Mutating a nanobody against a VCBS repeat-containing protein

A protein surface that mixes greasy side chains, exposed backbone and charged groups poses a chemical problem: a binder must cover the nonpolar parts while finding partners for the polar groups it takes out of water. Here that surface belongs to a VCBS repeat-containing protein from a Gemmatimonadota bacterium.

Target sequence: MTSRAFLLPAVLVLLASTVRAQWASRSSAVPLWADSALTKAGFWAGYDFTSRVSPEIAYGDLDGDGLWDIALGIVDKAGRRHGVAIVNQIDRSVHILGAGKPLANGRVEFSDWSLAELLGYRAGVRVLDWHASGWFVWNGQTYVWVQDSE

Starting nanobody: QVQLVETGGGLVQAGGSLRLSCAASGSTFGIDIMGWFRQAPGKEREFVATIIGSDDATYYADSVKGRFTISRDNGKNMVYLQMHSLKPEDTAIYYCAAVQVSPTDPNEMTLYWGQGTQVTVSS

The two are predicted to dock like this:
């Protein structure tokens, strides 16, 4: 029976009280303010959305300002490398994670991630592509890599 | 590199109290965030409490609010977890965690873990 199981798993998977993951396409799930921010930043010249990054979209307070930000699965056009773009709601800034930009140990991409809290206080993008990878977390100015030492 | 060493674990009866301590040593400049996690047998490691920044902002898991208090000393190399009203469900290995900003690259941080200290709450 296909009784909307994706709704229940999405609710049950979200452990952080201020974070949620949702599956979406570009045209229906991306708010106008975020689409406008991406366009103003020149995002479309170098990047596209992709279904090969899982999840494709999630919402949460990633910069700690009380407003929900958006994280989107992306691919760079030149190298076909996968990552995430974050658009902060407060200032409309766009931040590219992976997708050809370095993260750790010569890696420049990832395809599997979640929103998860670092030490219970700040949600970030947790990379799941390899064991003991890490998190992108807002430091007050930009998203920085936090390497898990395990 | 940072080493974290937990102390203060042990066996305690339900309703009792314990105070855990965590000492950071080694190259400790740039540690601004410290916290406690715990792991019961057969379960994933779970968040307990975090203390952050120069103003000592604190965050707690819902399961421990009102019973546990995180604090640290003025040197910011020691963090404590005061536990009251302990329950059998609090039985776990308690791990200290710390986040250090790289001294050579402010855009790099590392999350360090201690070896853990056992807390056992008997019913």
């Amino acid at each position: 029976m296909t009784s909307r199981a994706f709704l229940l798993p999405a609710v049950l998977v979200l452990l952080a009280s201020t974070v949620r993951a949702q599956w979406a396409s570009r045209s229906s799930a991306v708010p106008l303010w975020a689409d406008s921010a991406l366009t103003k930043a020149g995002f479309w010249a170098g990047y596209d959305f992709t279904s090969r990054v899982s999840p494709e979209i999630a919402y949460g307070d990633l910069d700690g300002d009380g407003l929900w930000d958006i994280a989107l699965g992306i691919v760079d056009k030149a190298g076909r490398r996968h990552g995430v773009a974050i658009v902060n709601q407060i200032d409309r800034s766009v931040h590219i994670l992976g997708a050809g930009k370095p993260l750790a140990n010569g890696r420049v991409e990832f395809s599997d991630w979640s929103l998860a809290e670092l030490l219970g206080y700040r949600a970030g993008v947790r990379v799941l592509d390899w064991h003991a990878s890490g998190w992108f977390v807002w430091n007050g100015q930009t998203y920085v890599w936090v390497q898990d030492s395990e | 590199q940072v080493q974290l060493v937990e102390t203060g674990g042990g066996l305690v009866q339900a309703g009792g109290s314990l105070r855990l301590s965590c000492a950071a040593s080694g190259s400790t400049f740039g540690i601004d965030i410290m916290g406690w996690f715990r792991q019961a047998p057969g379960k994933e490691r779970e968040f307990v409490a975090t203390i952050i920044g120069s103003d000592d902002a604190t965050y707690y898991a819902d399961s421990v609010k009102g019973r546990f208090t995180i604090s640290r000393d003025n040197g910011k190399n020691m963090v404590y977890l005061q536990m009251h009203s302990l329950k059998p469900e609090d039985t776990a290995i308690y791990y200290c965690a710390a986040v250090q900003v790289s001294p050579t690259d402010p855009n790099e941080m590392t999350l360090y873990w201690g070896q853990g200290t056992q807390v056992t709450v008997s019913s």

Every structure here is modelled, and every effect on binding comes from a computed interface score rather than an experiment. Residues are numbered sequentially along each chain, not by an antibody scheme.

In the starting model, the binder's CDR3 loop pairs its backbone with target Trp145, Gln147 and Ser149. Side chains from the framework and all three CDRs gather around target Leu119 and Tyr121. All mutations are in the binder.

1. Problem: What does Gly53Trp in CDR2 do? Solution: Predicted binding is about the same. Neither glycine nor the bulky indole makes lasting contact with the target, so the extra nonpolar surface apparently goes unused. The starting design stays.

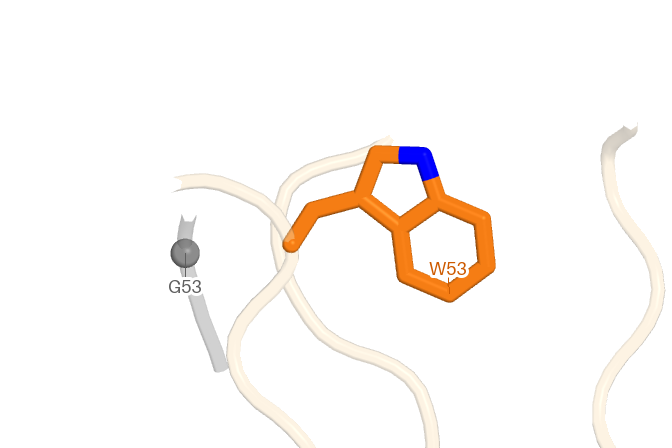
Gly53Trp is shown with the old side chain gray and the new orange, while target residues, blue in close-ups, are too distant to appear. Throughout, dashed lines are the polar contacts of just the one model drawn; some don't hold up in repeat predictions, and the text doesn't count them.

2. Problem: How does Tyr59Phe, which removes a hydroxyl from CDR2, fare? Solution: It ties with the start in the prediction and is not kept. Either ring rests against target Tyr121, suggesting that this contact does not need the hydroxyl.

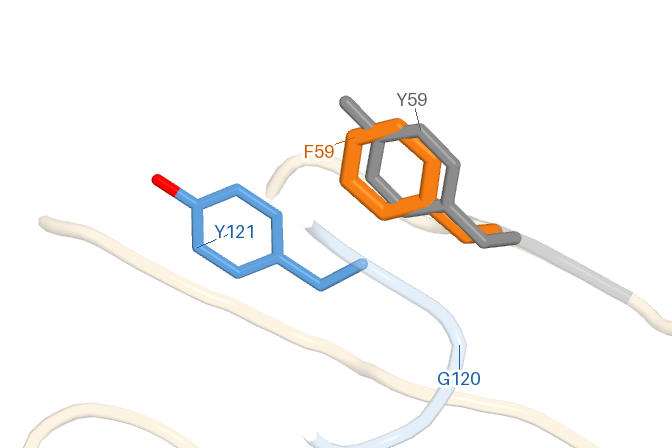
Tyr59Phe is shown with target Gly120 and Tyr121.

3. Problem: What follows from combining Ile33Trp in CDR1 with Met109Ile in CDR3? Solution: The mutant is a far poorer predicted binder and is dropped. Originally, binder Ile33 touches target Leu119 and Tyr121, while binder Met109 lies on target Val144 and Val146 and pairs its backbone with target Trp145 and Gln147. The mutant cannot be placed reliably; added bulk at 33, branching at 109, or both could be responsible.

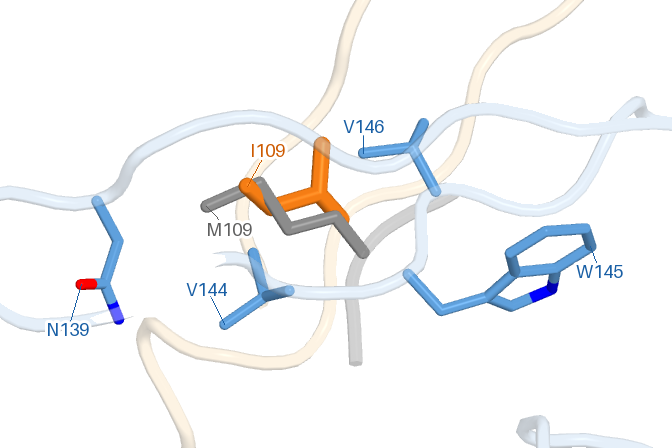
Met109Ile is shown with target Asn139, Val144, Trp145 and Val146.

4. Problem: What happens when Ile33Gln puts an amide in CDR1? Solution: The score hardly moves, and isoleucine stays. Glutamine still touches target Leu119 but leaves target Tyr121. Binder Asp32 gains a salt bridge to target Arg122 and binder Tyr59 a hydrogen bond to target Tyr121, while binder Thr50 loses its hydrogen bond to the target Leu119 backbone. These changes may cancel.

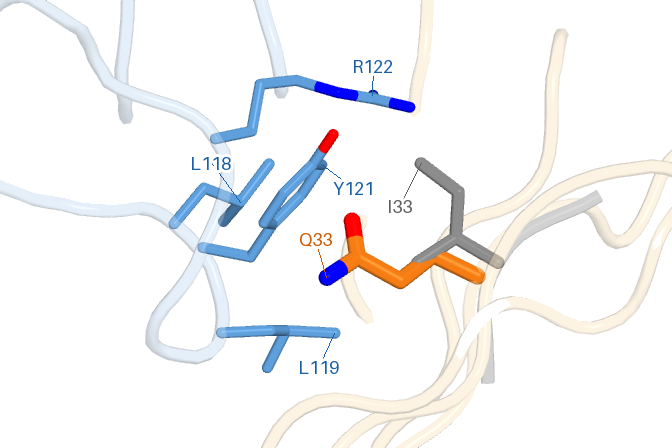
Ile33Gln is shown with target Leu118, Leu119, Tyr121 and Arg122.

5. Problem: How do Met109Ala and Leu111Gln in CDR3 affect the complex? Solution: They are predicted to destabilize it greatly and are discarded. Binder Leu111 had touched target Leu119 and Asp148, with backbone hydrogen bonds to target Gln147 and Ser149. No dependable arrangement emerges for the mutant. Losing two nonpolar side chains along the paired backbone is a plausible cause, though their shares are unknown.

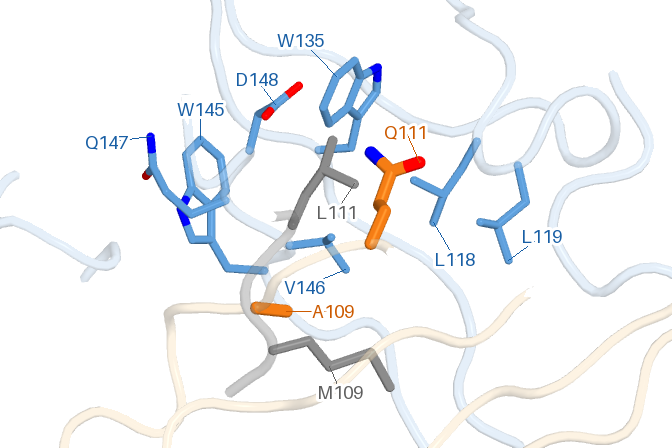
Met109Ala and Leu111Gln are shown with target residues including Leu119, Trp135 and Val146.

6. Problem: What is the effect of Val101Glu, which adds a charge to CDR3? Solution: The mutant comes out ahead in the prediction and becomes the best design so far. Neither residue touches the target consistently, so the contacts do not explain the gain.

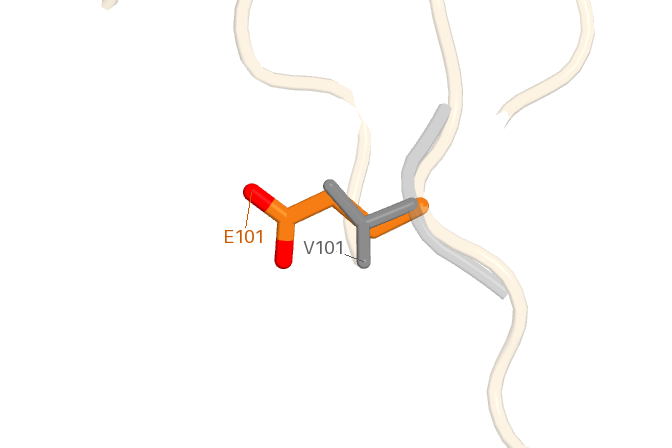
Val101Glu is shown with no target residue near enough to draw.

7. Problem: With Glu101 carried forward, what does Leu111Val do? Solution: It is far inferior by the score, so leucine stays. Leucine now reaches target Trp135 as well as Leu119 and Asp148. Valine keeps the backbone hydrogen bonds but loses this packing, probably because it is shorter. Binder Met109 also parts from target Val144, and binder Tyr112 from target Ser149.

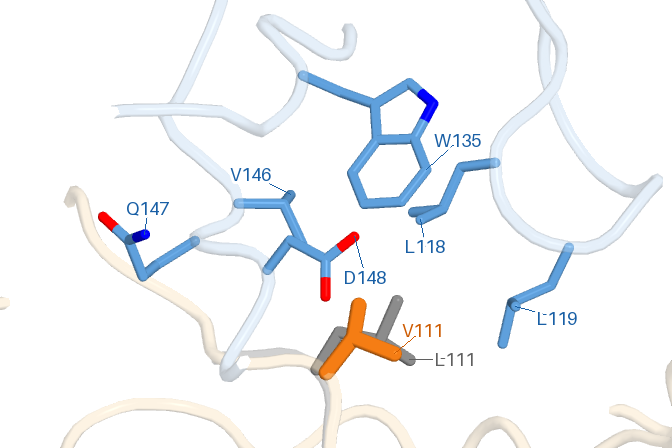
Leu111Val is shown with target residues including Leu119, Trp135 and Asp148.

8. Problem: How does the CDR3 pair Val99Met and Leu111Arg compare? Solution: This mutant is predicted to bind far more weakly and is set aside. Both original residues touch target Leu119, but their replacements cannot be located with confidence. A charge in nonpolar surroundings, or crowding by longer side chains, may be the reason.

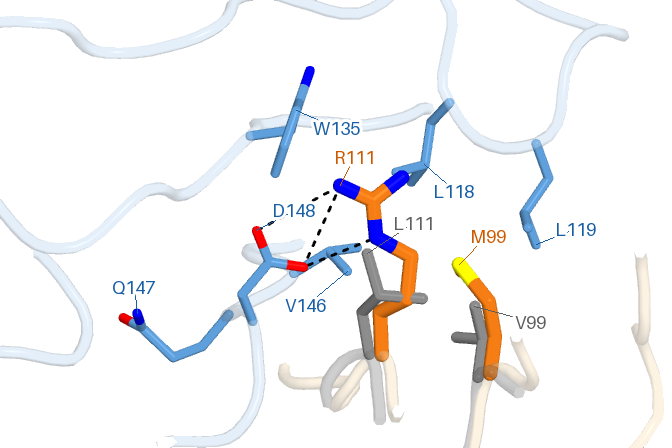
Val99Met and Leu111Arg are shown with target residues including Leu118, Leu119 and Trp135.

9. Problem: What comes of exchanging isomers with Leu111Ile? Solution: The mutant falls far behind in the prediction and is rejected. Leucine's fit against target Leu119, Trp135 and Asp148 gives way to an uncertain binding geometry. Isoleucine has the same size but branches nearer the backbone, which suggests that shape matters here.

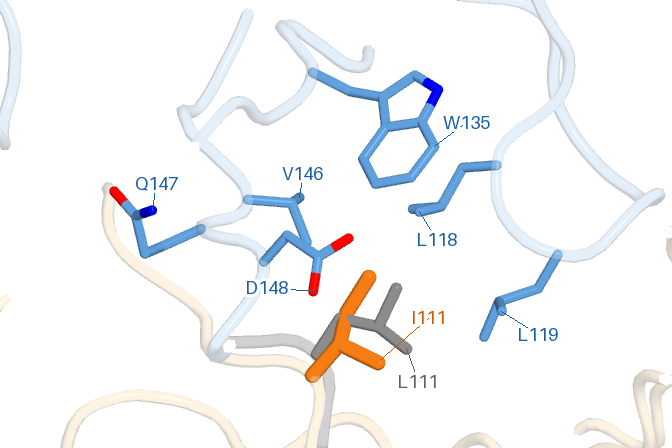
Leu111Ile is shown with target residues including Leu119, Trp135 and Asp148.

10. Problem: What does Val99Asn do in CDR3? Solution: It gives a much poorer predicted binder, and valine stays. Valine sits against target Leu119, whereas the mutant yields no trustworthy complex. An amide is probably costly to strip of water beside a leucine side chain, which offers no hydrogen bond in return.

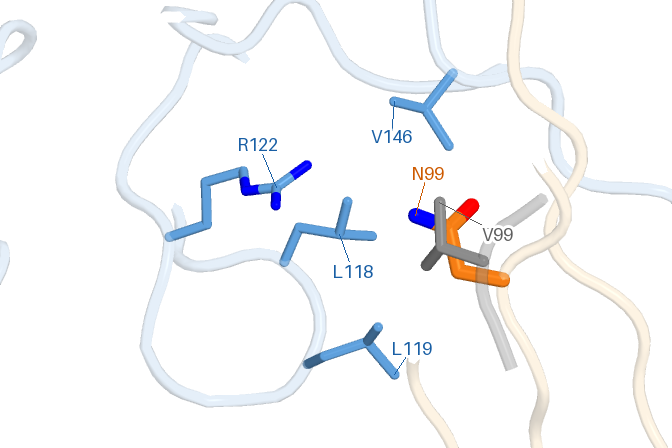
Val99Asn is shown with target Leu118, Leu119, Arg122 and Val146.

11. Problem: How does Tyr59Phe behave now that the binder carries Glu101? Solution: It is level with the best design so far by the score and is not adopted. Phenylalanine again preserves the ring contact with target Tyr121.

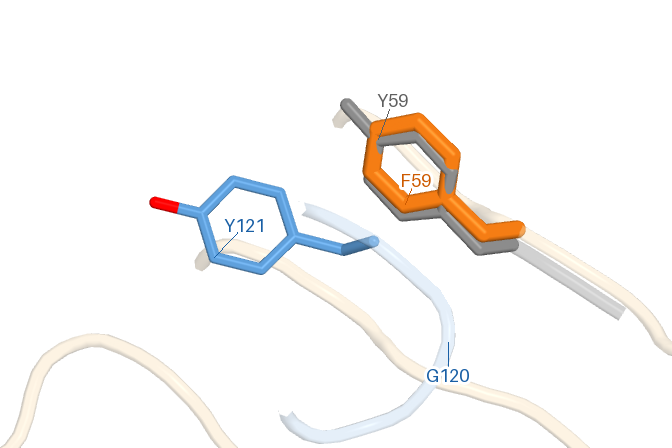
Tyr59Phe is shown beside target Gly120 and Tyr121.

12. Problem: What results from Ile33Val in CDR1 with Ile52Gln in CDR2? Solution: The pair is predicted to destabilize the complex severely and is dropped. Both positions still touch target Tyr121, and binder Val33 still reaches target Leu119. Farther away, binder Met109 loses target Val144 and binder Leu111 loses target Leu119. A polar amide may suit the aromatic ring poorly, but this mutant alone cannot separate the two mutations.

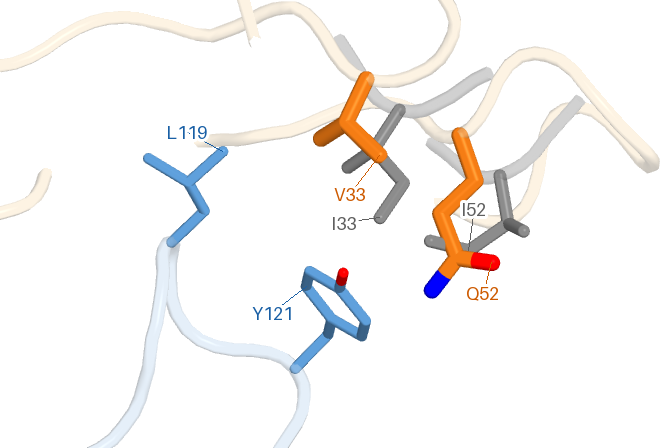
Ile33Val and Ile52Gln are shown with target Leu119 and Tyr121.

13. Problem: What about Ile33Tyr with Ile52Leu? Solution: The mutant is greatly inferior by the score and is not retained. Both isoleucines had met target Tyr121, and no reliable placement is found after the change. Tyrosine may crowd this shared space, although the cause is not isolated.

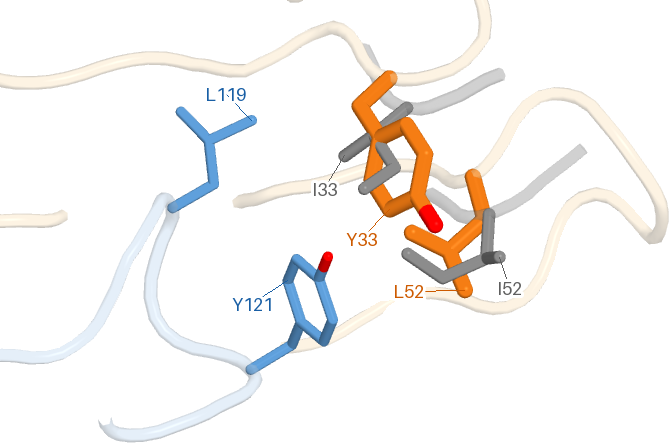
Ile33Tyr and Ile52Leu are shown with target Leu119 and Tyr121.

14. Problem: How does the unbranched side chain of Leu111Met perform? Solution: Predicted binding is much weaker, so leucine remains. Methionine keeps the backbone hydrogen bonds and the contacts with target Leu119 and Trp135, while trading target Asp148 for Leu118. That modest change hardly explains so large a loss; immobilizing a flexible chain may contribute.

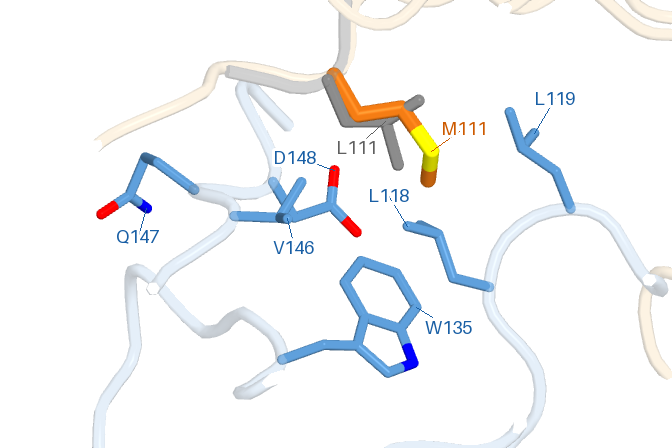
Leu111Met is shown with target residues including Leu118, Leu119, Trp135 and Asp148.

15. Problem: What does Ile33Val do alone? Solution: The prediction is essentially unchanged, and the mutation is not kept. Valine still touches target Leu119 and Tyr121, and binder Thr50 now meets that tyrosine too. The loss in mutant 12 therefore seems to come from Ile52Gln, alone or in combination.

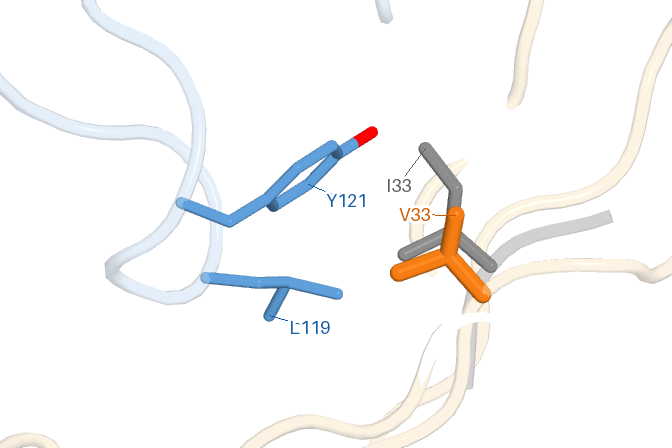
Ile33Val is shown with target Leu119 and Tyr121.

16. Problem: What happens when Glu108Val removes a charge from CDR3? Solution: The mutant is predicted to bind more tightly and becomes the best design so far. Both residues lie against target Ala104, whose methyl group is probably better matched by valine than by a carboxylate that prefers water.

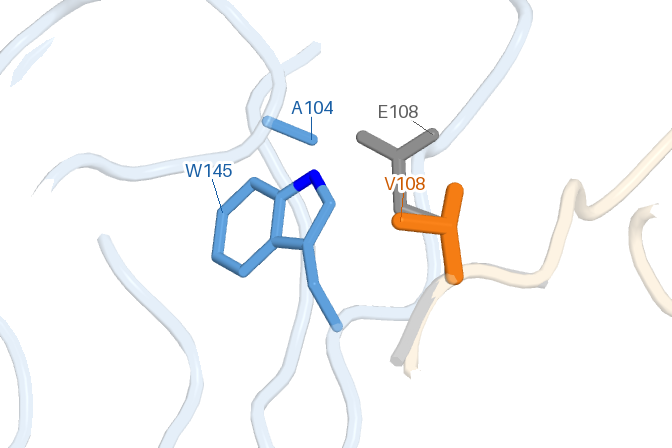
Glu108Val is shown with target Ala104 and Trp145.

17. Problem: With Glu101 and Val108 in the binder, how do Ile33Ala and Ile52Leu fare? Solution: The mutant is superior by the score, and both mutations are kept. Alanine only grazes target Leu119 and Tyr121, while leucine maintains the contact with that tyrosine. Binder Thr50 gains target Tyr121 and binder Asn107 gains target Val144, although binder Leu111 loses target Leu119. A smaller residue at 33 may let its neighbours settle differently, but neither mutation can be credited alone.

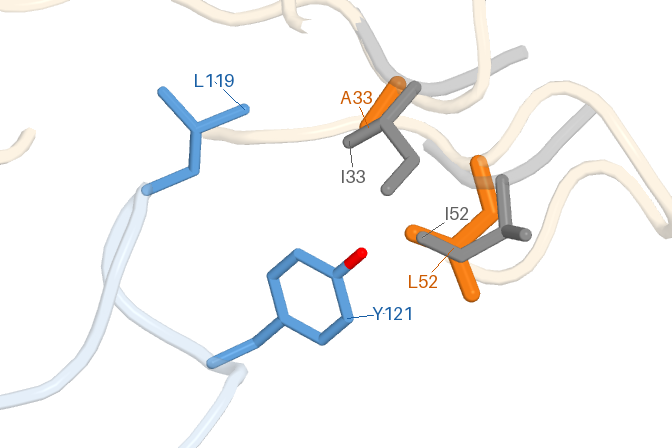
Ile33Ala and Ile52Leu are shown with target Leu119 and Tyr121.

The best design overall carries Ile33Ala, Ile52Leu, Val101Glu and Glu108Val. It is a far better predicted binder than the start, and its interface is modelled with confidence.

Final sequence: QVQLVETGGGLVQAGGSLRLSCAASGSTFGIDAMGWFRQAPGKEREFVATILGSDDATYYADSVKGRFTISRDNGKNMVYLQMHSLKPEDTAIYYCAAVQESPTDPNVMTLYWGQGTQVTVSS

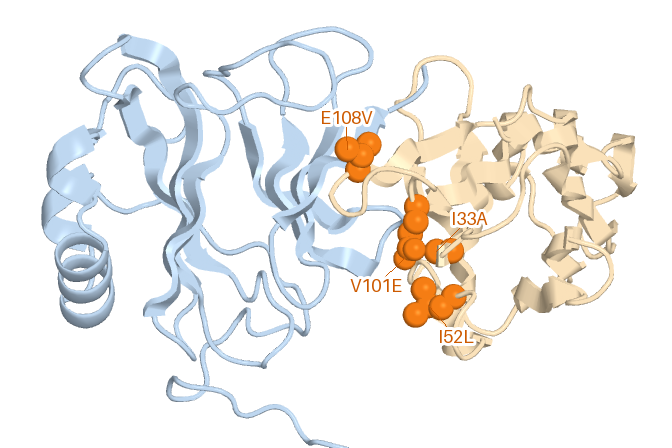
The whole final complex is shown with the target pale blue, the binder pale orange and the side chains changed from the start as orange spheres.

What does this target want from a binder? The predictions favor a CDR3 whose residues 107, 109 and 111 pair their backbone with target Trp145, Gln147 and Ser149. They strongly favor leucine at binder 111, beside target Trp135: even valine, isoleucine and methionine fall far behind. Binder Met109 covers target Val144 and Val146, though it is never changed alone.

Around target Leu119, the favored model places binder Phe37, Phe47, Thr50 and a nonpolar Val99. Against target Tyr121, it has an aliphatic residue at binder 52 and an aromatic ring at 59. Binder Arg45 and Trp113, both untested, supply polar partners for target Glu150 and Asp148, respectively.

The predictions also favor valine at binder 108, alanine at 33 together with leucine at 52 and, for unexplained reasons, glutamate at 101. They argue against asparagine at 99 and, on the weaker evidence of paired mutations, against large aromatics at 33, glutamine at 52 and polar or charged residues at 111.